The target is D,D-heptose 1,7-bisphosphate phosphatase from Rhodospirillales.

Target sequence: MISKFTNPKFPFVSQTGIWEELRTDRFNTPQGKSPALFLDRDGVIVKEVNYLQDPDDVELIEGAAETILKANETNIPVIMVTNQAGIAYGYFGWAEFDAVQNQLHKELEERDARIDVILACPFHQKGDTLWGGYPDHEARKPHPGMLLRAVKMIDIDLAQSWIIGDRASDLEAGQNAGIAGGQHVLTGHGSRKGERDLANALITPSFSVREAVSIQDARTLPIFEA

Starting minibinder sequence: MKWKPYEEQDKKEKKEYLKEVKKLDREFNKALREFIRKSKLSKEEALKIIFALENILFVGFRAGKYEEAVKKGIKILRKLIK

This is the structural model for those sequences.
Amino acid sequence: MISKFTNPKFPFVSQTGIWEELRTDRFNTPQGKSPALFLDRDGVIVKEVNYLQDPDDVELIEGAAETILKANETNIPVIMVTNQAGIAYGYFGWAEFDAVQNQLHKELEERDARIDVILACPFHQKGDTLWGGYPDHEARKPHPGMLLRAVKMIDIDLAQSWIIGDRASDLEAGQNAGIAGGQHVLTGHGSRKGERDLANALITPSFSVREAVSIQDARTLPIFEA
Amino acid sequence: MKWKPYEEQDKKEKKEYLKEVKKLDREFNKALREFIRKSKLSKEEALKIIFALENILFVGFRAGKYEEAVKKGIKILRKLIK
């Protein structure tokens, strides 16, 4: 019963090689567009463990489920956009990625939260697999390819959308996609020397940056005021 | 068949299944490297074939049939090396 609403479309790996998973059809109606909340996974939703591939290592960051639930309750699509360089390096494949995602979705569902779209990019500059040797793949953040792909999957008002990331490159992907702004968090890699400064350097009249300790602080973002 | 569909497995079963998946991934990656080395395809052409195979493996994984899916994928790669 509980999986009926989330019966995903198969297969998820697209012709361009990225993971594209639609977990709901709520936002594919003829209604008006909605701003979306784009989320990095590692260091934002779950604790960073470097190349997360074991579902036993999934640990939610405090406030992640509550923030996602708030978006769900206010009809804001929640879209995960994650770089998965471990696939390029050959450390794991899509089966392990799916196992991790299944555990993550289970833990979120236990807290009444759900993520609506999953996009994952396996390409990286380095790595000894077929996914390595791509120094500038259009889907890999800070390029906007995954965010732009989400627009093709559900109706999104990109211009009013926000991204939460622990790396400046997460926010830059949002800026390159034309979204309203990003929140930079200190969890994960966010407290590494220079990351906060690089994130703040993205500020322009058309792109806002908000500082936060973690995703818990996201409830103060303008996306929730509409 | 030895494994239930993944969603029906308990935590212990999932852990053991994922150990098997990792072993099978090493076998599949061996076959991929051989395919790349022996085929006359560009990297982009090879990737399109691999993307199709990844979806076969993914369906097999969820069904508890990863070994069957990997064996099928390896067989396809070997036929394409002609």

All structures and binding effects described here are computed predictions rather than measurements.

The first mutant carries V21L in helix 1 of the binder, where the valine only grazes target A95 and E96. The substitution is predicted to destabilize the complex severely, and the starting design remains the parent sequence. No reliable binding geometry emerges for the mutant. The longer leucine may need more room than this position offers.

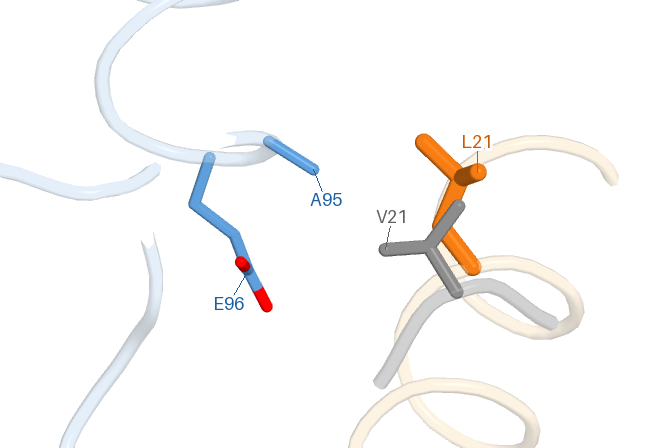
V21L is overlaid on the parent pose beside target A95 and E96, with the old side chain in gray, the new one in orange and target residues in blue. Only one of the repeated predictions is pictured each time, with dashes for its possible hydrogen bonds; the discussion ignores those that don't recur across predictions.

F61Y adds a hydroxyl to a helix 2 ring that rests on target A95 and D98. The complex is predicted to be less stable, so phenylalanine stays. The tyrosine keeps both contacts and forms a hydrogen bond to the backbone of A95, but binder E54 leaves target W94 and binder Y66 leaves A95. These losses, or the cost of partly burying a hydroxyl, may outweigh the gains, which include a salt bridge from binder K11 to target D56.

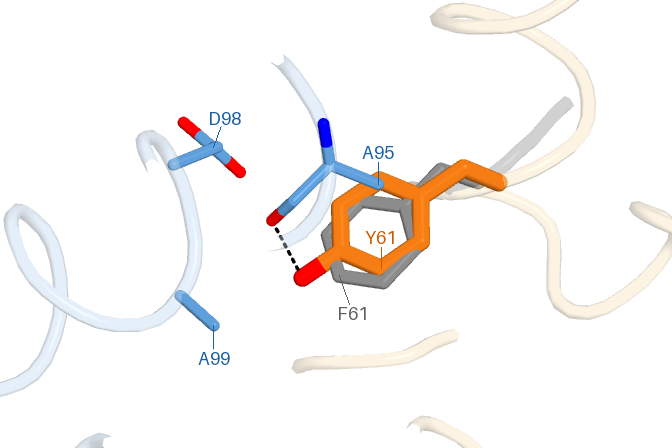
F61Y is shown with target A95, D98 and A99.

In helix 1, I36L changes the branching of a side chain that lies against target L130. Strong destabilization is predicted, and the substitution is dropped. The leucine finds no lasting partner and the binder shifts, pulling its L47 and I50 off target L130 and its K43 off target Y134. The shape of isoleucine, beyond its hydrophobicity, seems to help seat this end of the binder.

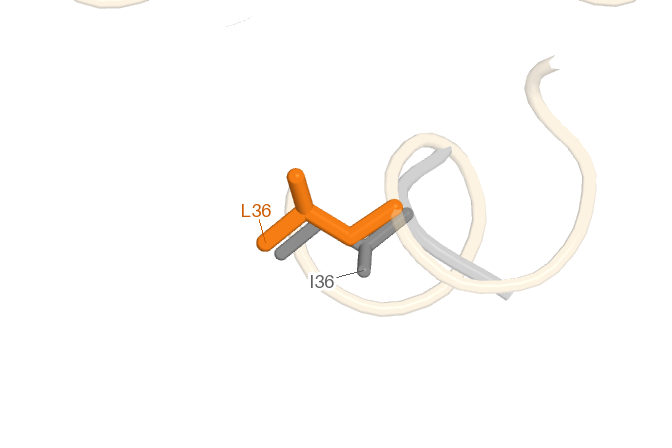
I36L is shown with the parent binder superimposed on the mutant pose and no target residue near enough to draw.

The next mutant combines V21L, I50W and F61L. In the parent sequence, V21 brushes target A95 and E96, I50 sits on L130 and W131, and F61 covers A95 and D98. Together the substitutions are predicted to destabilize the complex greatly, and none is kept. The binder cannot be placed with confidence. Tryptophan may crowd its site, but V21L is already damaging alone, so the other effects cannot be separated.

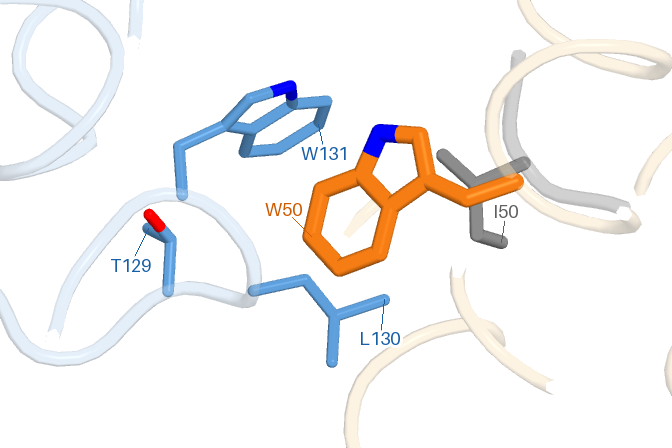
I50W is overlaid on the parent pose near target T129, L130 and W131.

N55M replaces a helix 2 asparagine that touches target P11 and V13 and forms hydrogen bonds to the backbone of F12 and V13. The prediction is a far less stable complex, leaving the parent sequence unchanged. The mutant has no well-defined docking arrangement. Methionine lacks the amide that pairs with the backbone of this target loop, which probably explains the loss.

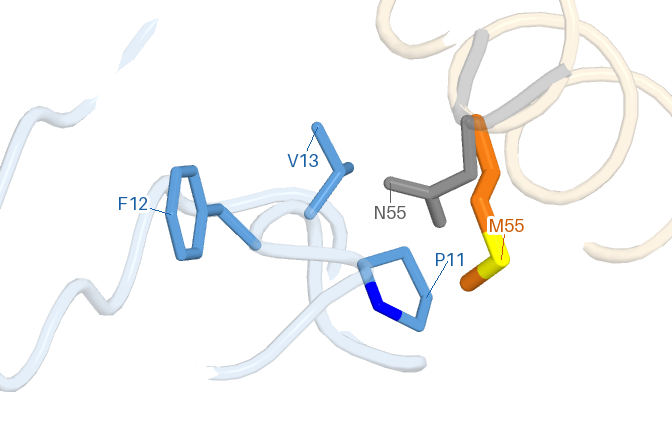
N55M is overlaid on the parent pose with target P11, F12 and V13.

N55T puts a small polar residue in place of the same asparagine, opposite target P11, F12 and V13. It too is predicted to destabilize the complex sharply and is set aside. Again the binder's placement is uncertain. Threonine can form hydrogen bonds, but its short, branched side chain probably cannot reproduce the reach and geometry of the amide.

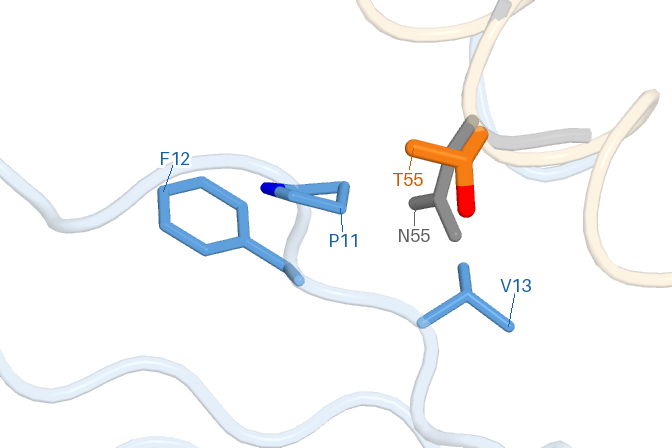
N55T is superimposed on the parent pose beside target P11, F12 and V13.

With F61V, a small aliphatic group replaces the binder ring that lies on target A95 and D98. A large loss of complex stability is predicted, and F61 is retained. No dependable bound structure is obtained. Valine may be too short to reach the target helix, and it is a poor helix former. Taken with the tyrosine result, this suggests a preference for a large, wholly nonpolar side chain.

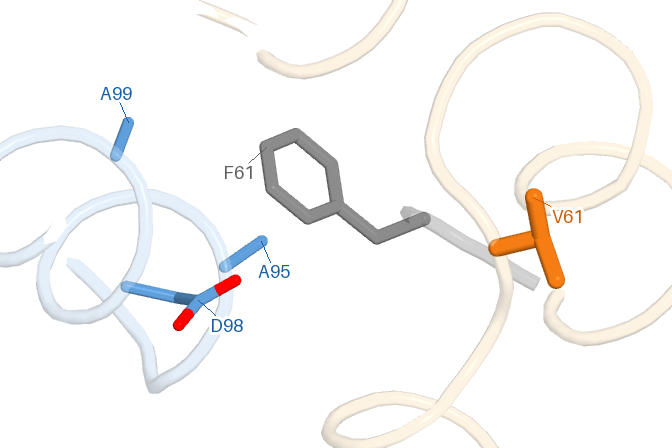
F61V is overlaid on the parent pose with target A95, D98 and A99.

L32A trims a helix 1 leucine that has no consistent contact with the target. This substitution is predicted to stabilize the complex, and the mutant becomes the parent sequence. The alanine meets target L130, while binder F51 gains target W131 and binder E54 gains target V13, although binder K43, I50 and F61 give up some packing. Removing bulk probably lets the helices settle more comfortably against the target.

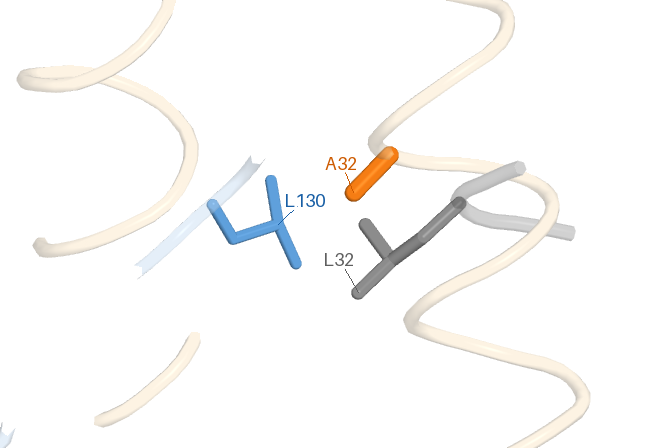
L32A is shown next to target L130.

K15F, F51I and N55S are then made together. Binder K15 forms salt bridges with target D54 and D56, F51 nestles among target Q15, T16, G17, F123 and W131, and N55 bonds to the target backbone at F12 and V13. The combination is predicted to be strongly destabilizing and is discarded. It yields no trustworthy pose. Charge pairing, aromatic packing and backbone recognition are all plausible casualties, in unknown proportions.

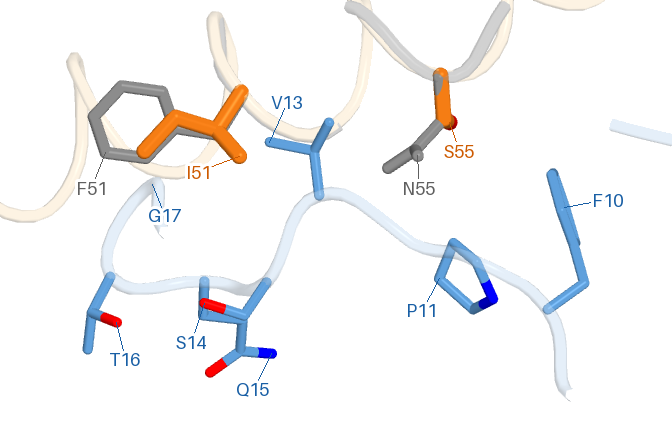
F51I and N55S are overlaid on the parent pose with target F10, P11 and V13 through G17.

Another mutant brings F51D, F58V and R62E into helix 2. F51 occupies the site around target T16 and F123, F58 leans on target F10, F12 and W19, and R62 pairs with target D98. The modelled complex is greatly destabilized, so the parent sequence stands. No clear binding mode is found. Likely contributors are a carboxylate in a packing site, reduced nonpolar surface at position 58 and repulsion between the new glutamate and target D98.

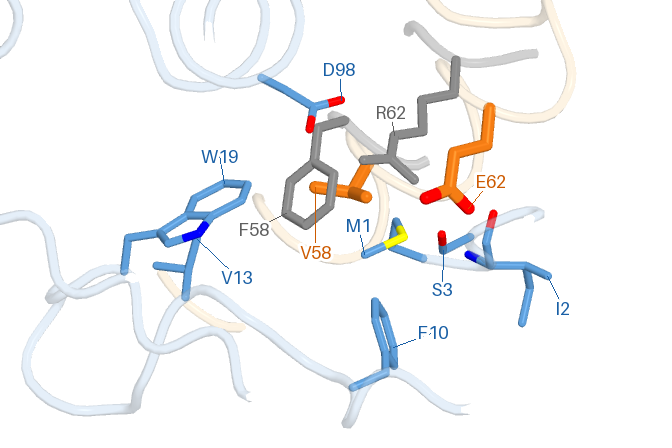
F58V and R62E are overlaid on the parent pose among target residues including F10, V13, W19 and D98.

E54Q removes the charge from a helix 2 side chain lying against target V13 and W94. Stabilization of the complex is predicted, and E54Q joins L32A in the parent sequence. The glutamine and binder N29 both engage target W131, while binder A32 and F61 lose touch with target L130 and A99, respectively. A neutral amide is probably easier to bury than a carboxylate in these largely nonpolar surroundings.

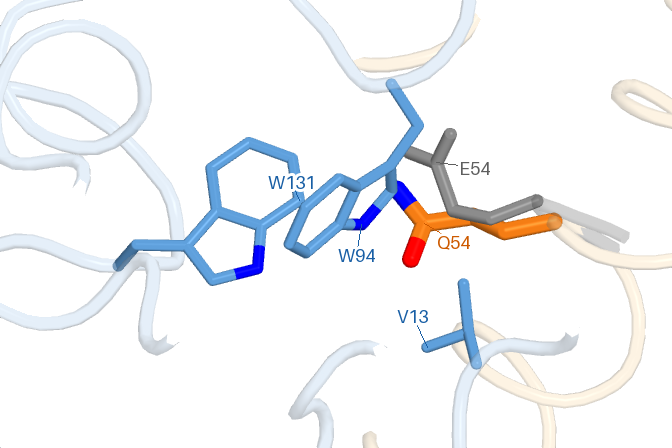
E54Q is shown with target V13, W94 and W131.

N55I returns to the binder asparagine, which in this parent sequence touches target V13 and bonds to its backbone. The substitution is predicted to destabilize the complex heavily and is not adopted. Isoleucine merely skims target P11 and F12, and the hydrogen bond is gone. As with methionine and threonine, loss of the amide is the simplest explanation.

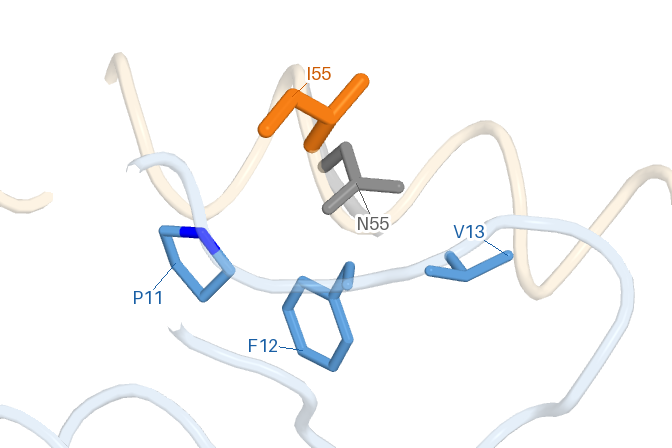
N55I is shown beside target P11, F12 and V13.

Y6V shortens a residue in the binder's N-terminal loop that rests on target A99. The predicted complex is much less stable, and tyrosine is kept. Valine makes no persistent contact, and binder K11 also parts from target D56. The long aromatic side chain may tether this end of the binder across a gap that valine cannot span.

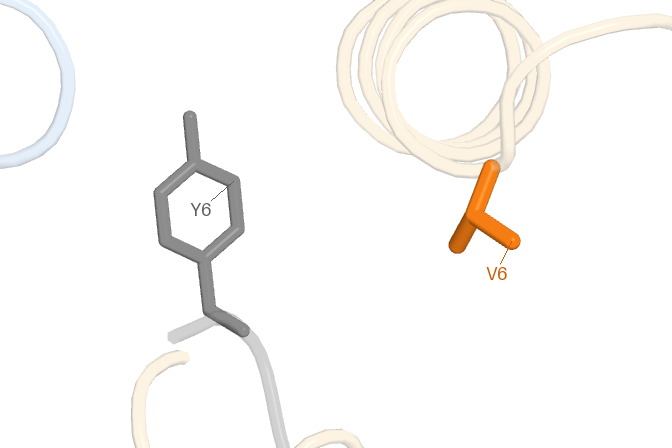
Y6V is shown with the parent binder laid over the mutant pose and no target residue within drawing range.

In helix 2, V59M lengthens a side chain that touches target F10. Predicted stability is essentially unchanged, and the parent sequence keeps valine. The methionine does not hold on to the target, which suggests that the contact from this position contributes little.

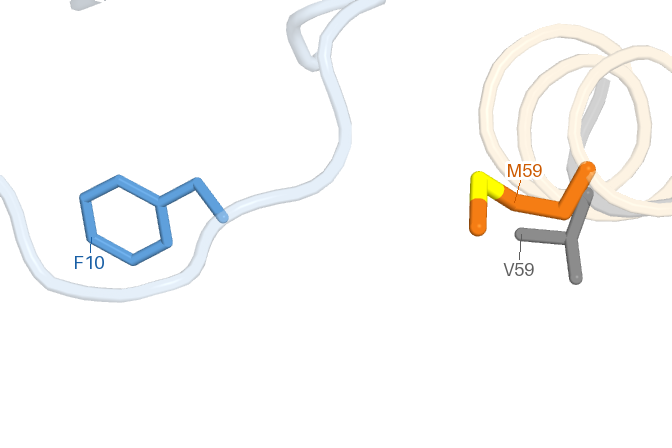
V59M is shown with target F10.

L18M, K43H and F51G come as a set. Binder L18 lies on target P55, E96 and A99, K43 just reaches target Y134, and F51 covers target V13, T16 and G17. The set is predicted to destabilize the complex severely and is rejected. The histidine forms a hydrogen bond to Y134, but the methionine retains only E96 and the glycine scarcely meets V13. Lost packing, perhaps with a helix loosened by glycine, appears to outweigh the new bond.

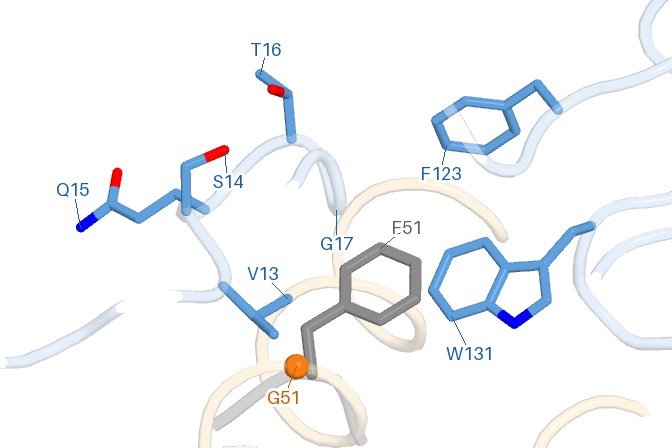
F51G is shown with target V13 through G17, F123 and W131.

F58Y adds a hydroxyl to the binder ring that now contacts target W19 and D98. It is predicted neither to stabilize nor to destabilize the complex appreciably, and it is not carried forward. Tyrosine preserves those contacts and adds target F12. Elsewhere, binder E7 forms a salt bridge with target K106, while binder N29 leaves target W131. The site seems to tolerate the hydroxyl, but the added contacts bring no evident benefit.

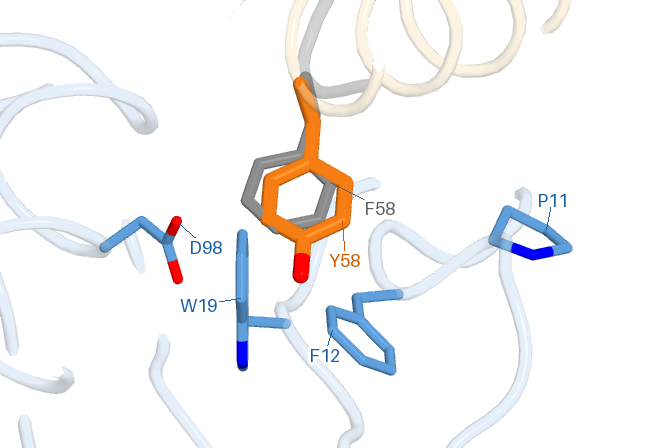
F58Y is shown among target P11, F12, W19 and D98.

The next mutant carries D25S, L47M and F58L. Binder D25 sits near the similarly charged target E96, L47 lightly touches target Y134, and F58 rests on target W19 and D98. These substitutions are predicted to stabilize the complex, and all enter the parent sequence. Serine has no regular partner, methionine reaches target L130, and leucine fits against target F10, W19, W94 and D98. Binder Q54 also picks up target V13 and W94. Relief of repulsion and better packing are both plausible causes, but no substitution can be credited alone.

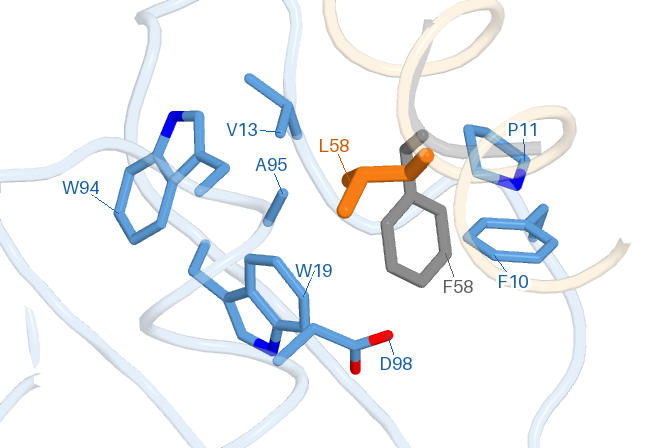
F58L is shown among target residues including F10, W19, W94 and D98.

K4P, N29D and M47L alter a binder loop lysine with no lasting target contact, a helix 1 asparagine that grazes target W131, and the methionine on target L130. The computed stability of the complex stays about level, so the parent sequence is retained. Proline remains clear of the target, aspartate brushes L130 and W131, and leucine brushes L130 and Y134. Methionine may therefore be dispensable at position 47, although the accompanying substitutions could mask its effect.

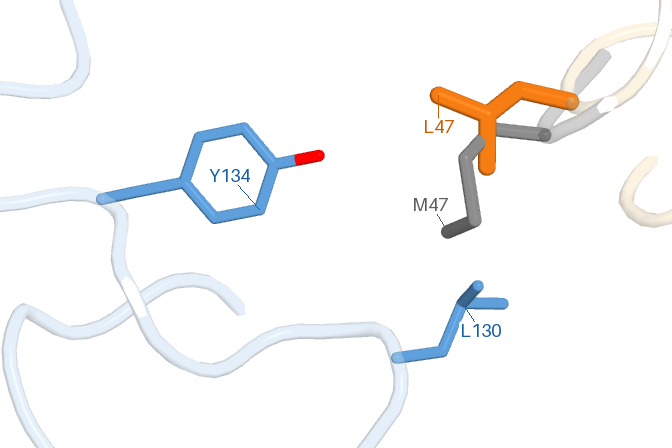
M47L is shown with target L130 and Y134.

The best design of the series carries D25S, L32A, L47M, E54Q and F58L. Its interface is modelled with confidence, and its complex is predicted to be far more stable than that of the starting design.

Final sequence: MKWKPYEEQDKKEKKEYLKEVKKLSREFNKAAREFIRKSKLSKEEAMKIIFALQNILLVGFRAGKYEEAVKKGIKILRKLIK

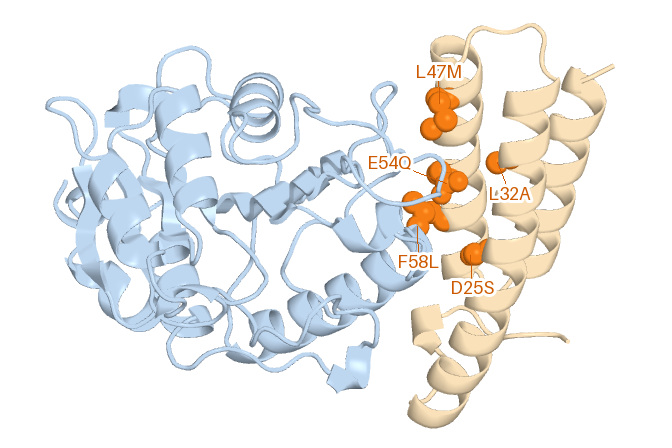
The whole final complex is shown with the target in pale blue, the binder in pale orange and the side chains that differ from the start as orange spheres.

For this target, the predictions favor a helix that combines backbone recognition with close packing. Binder position 55 calls for asparagine, whose amide bonds to the target backbone at F12 and V13, and methionine, threonine and isoleucine are all poor replacements. Phenylalanine is preferred to tyrosine or valine at position 61, over target A95. Binder Y6, on target A99, and binder I36, near target L130, are also best preserved. Binder F51 against target Q15 through G17, L18 on target P55 and A99, and the salt bridges from binder K15 to target D54 and D56 and from binder R62 to target D98 appear to carry the interface too, though they are altered only in combinations.

Around these anchors, the predictions favor alanine over leucine at binder position 32 and neutral glutamine over glutamate at position 54. Position 58 accepts an aromatic ring or leucine, the latter as part of a favorable set with methionine at 47 and an uncharged serine at 25, near target E96. The changes to avoid are added bulk at position 21, shortened aromatic anchors, loss of the amide at position 55 and, more tentatively, acidic side chains facing target E96 and D98.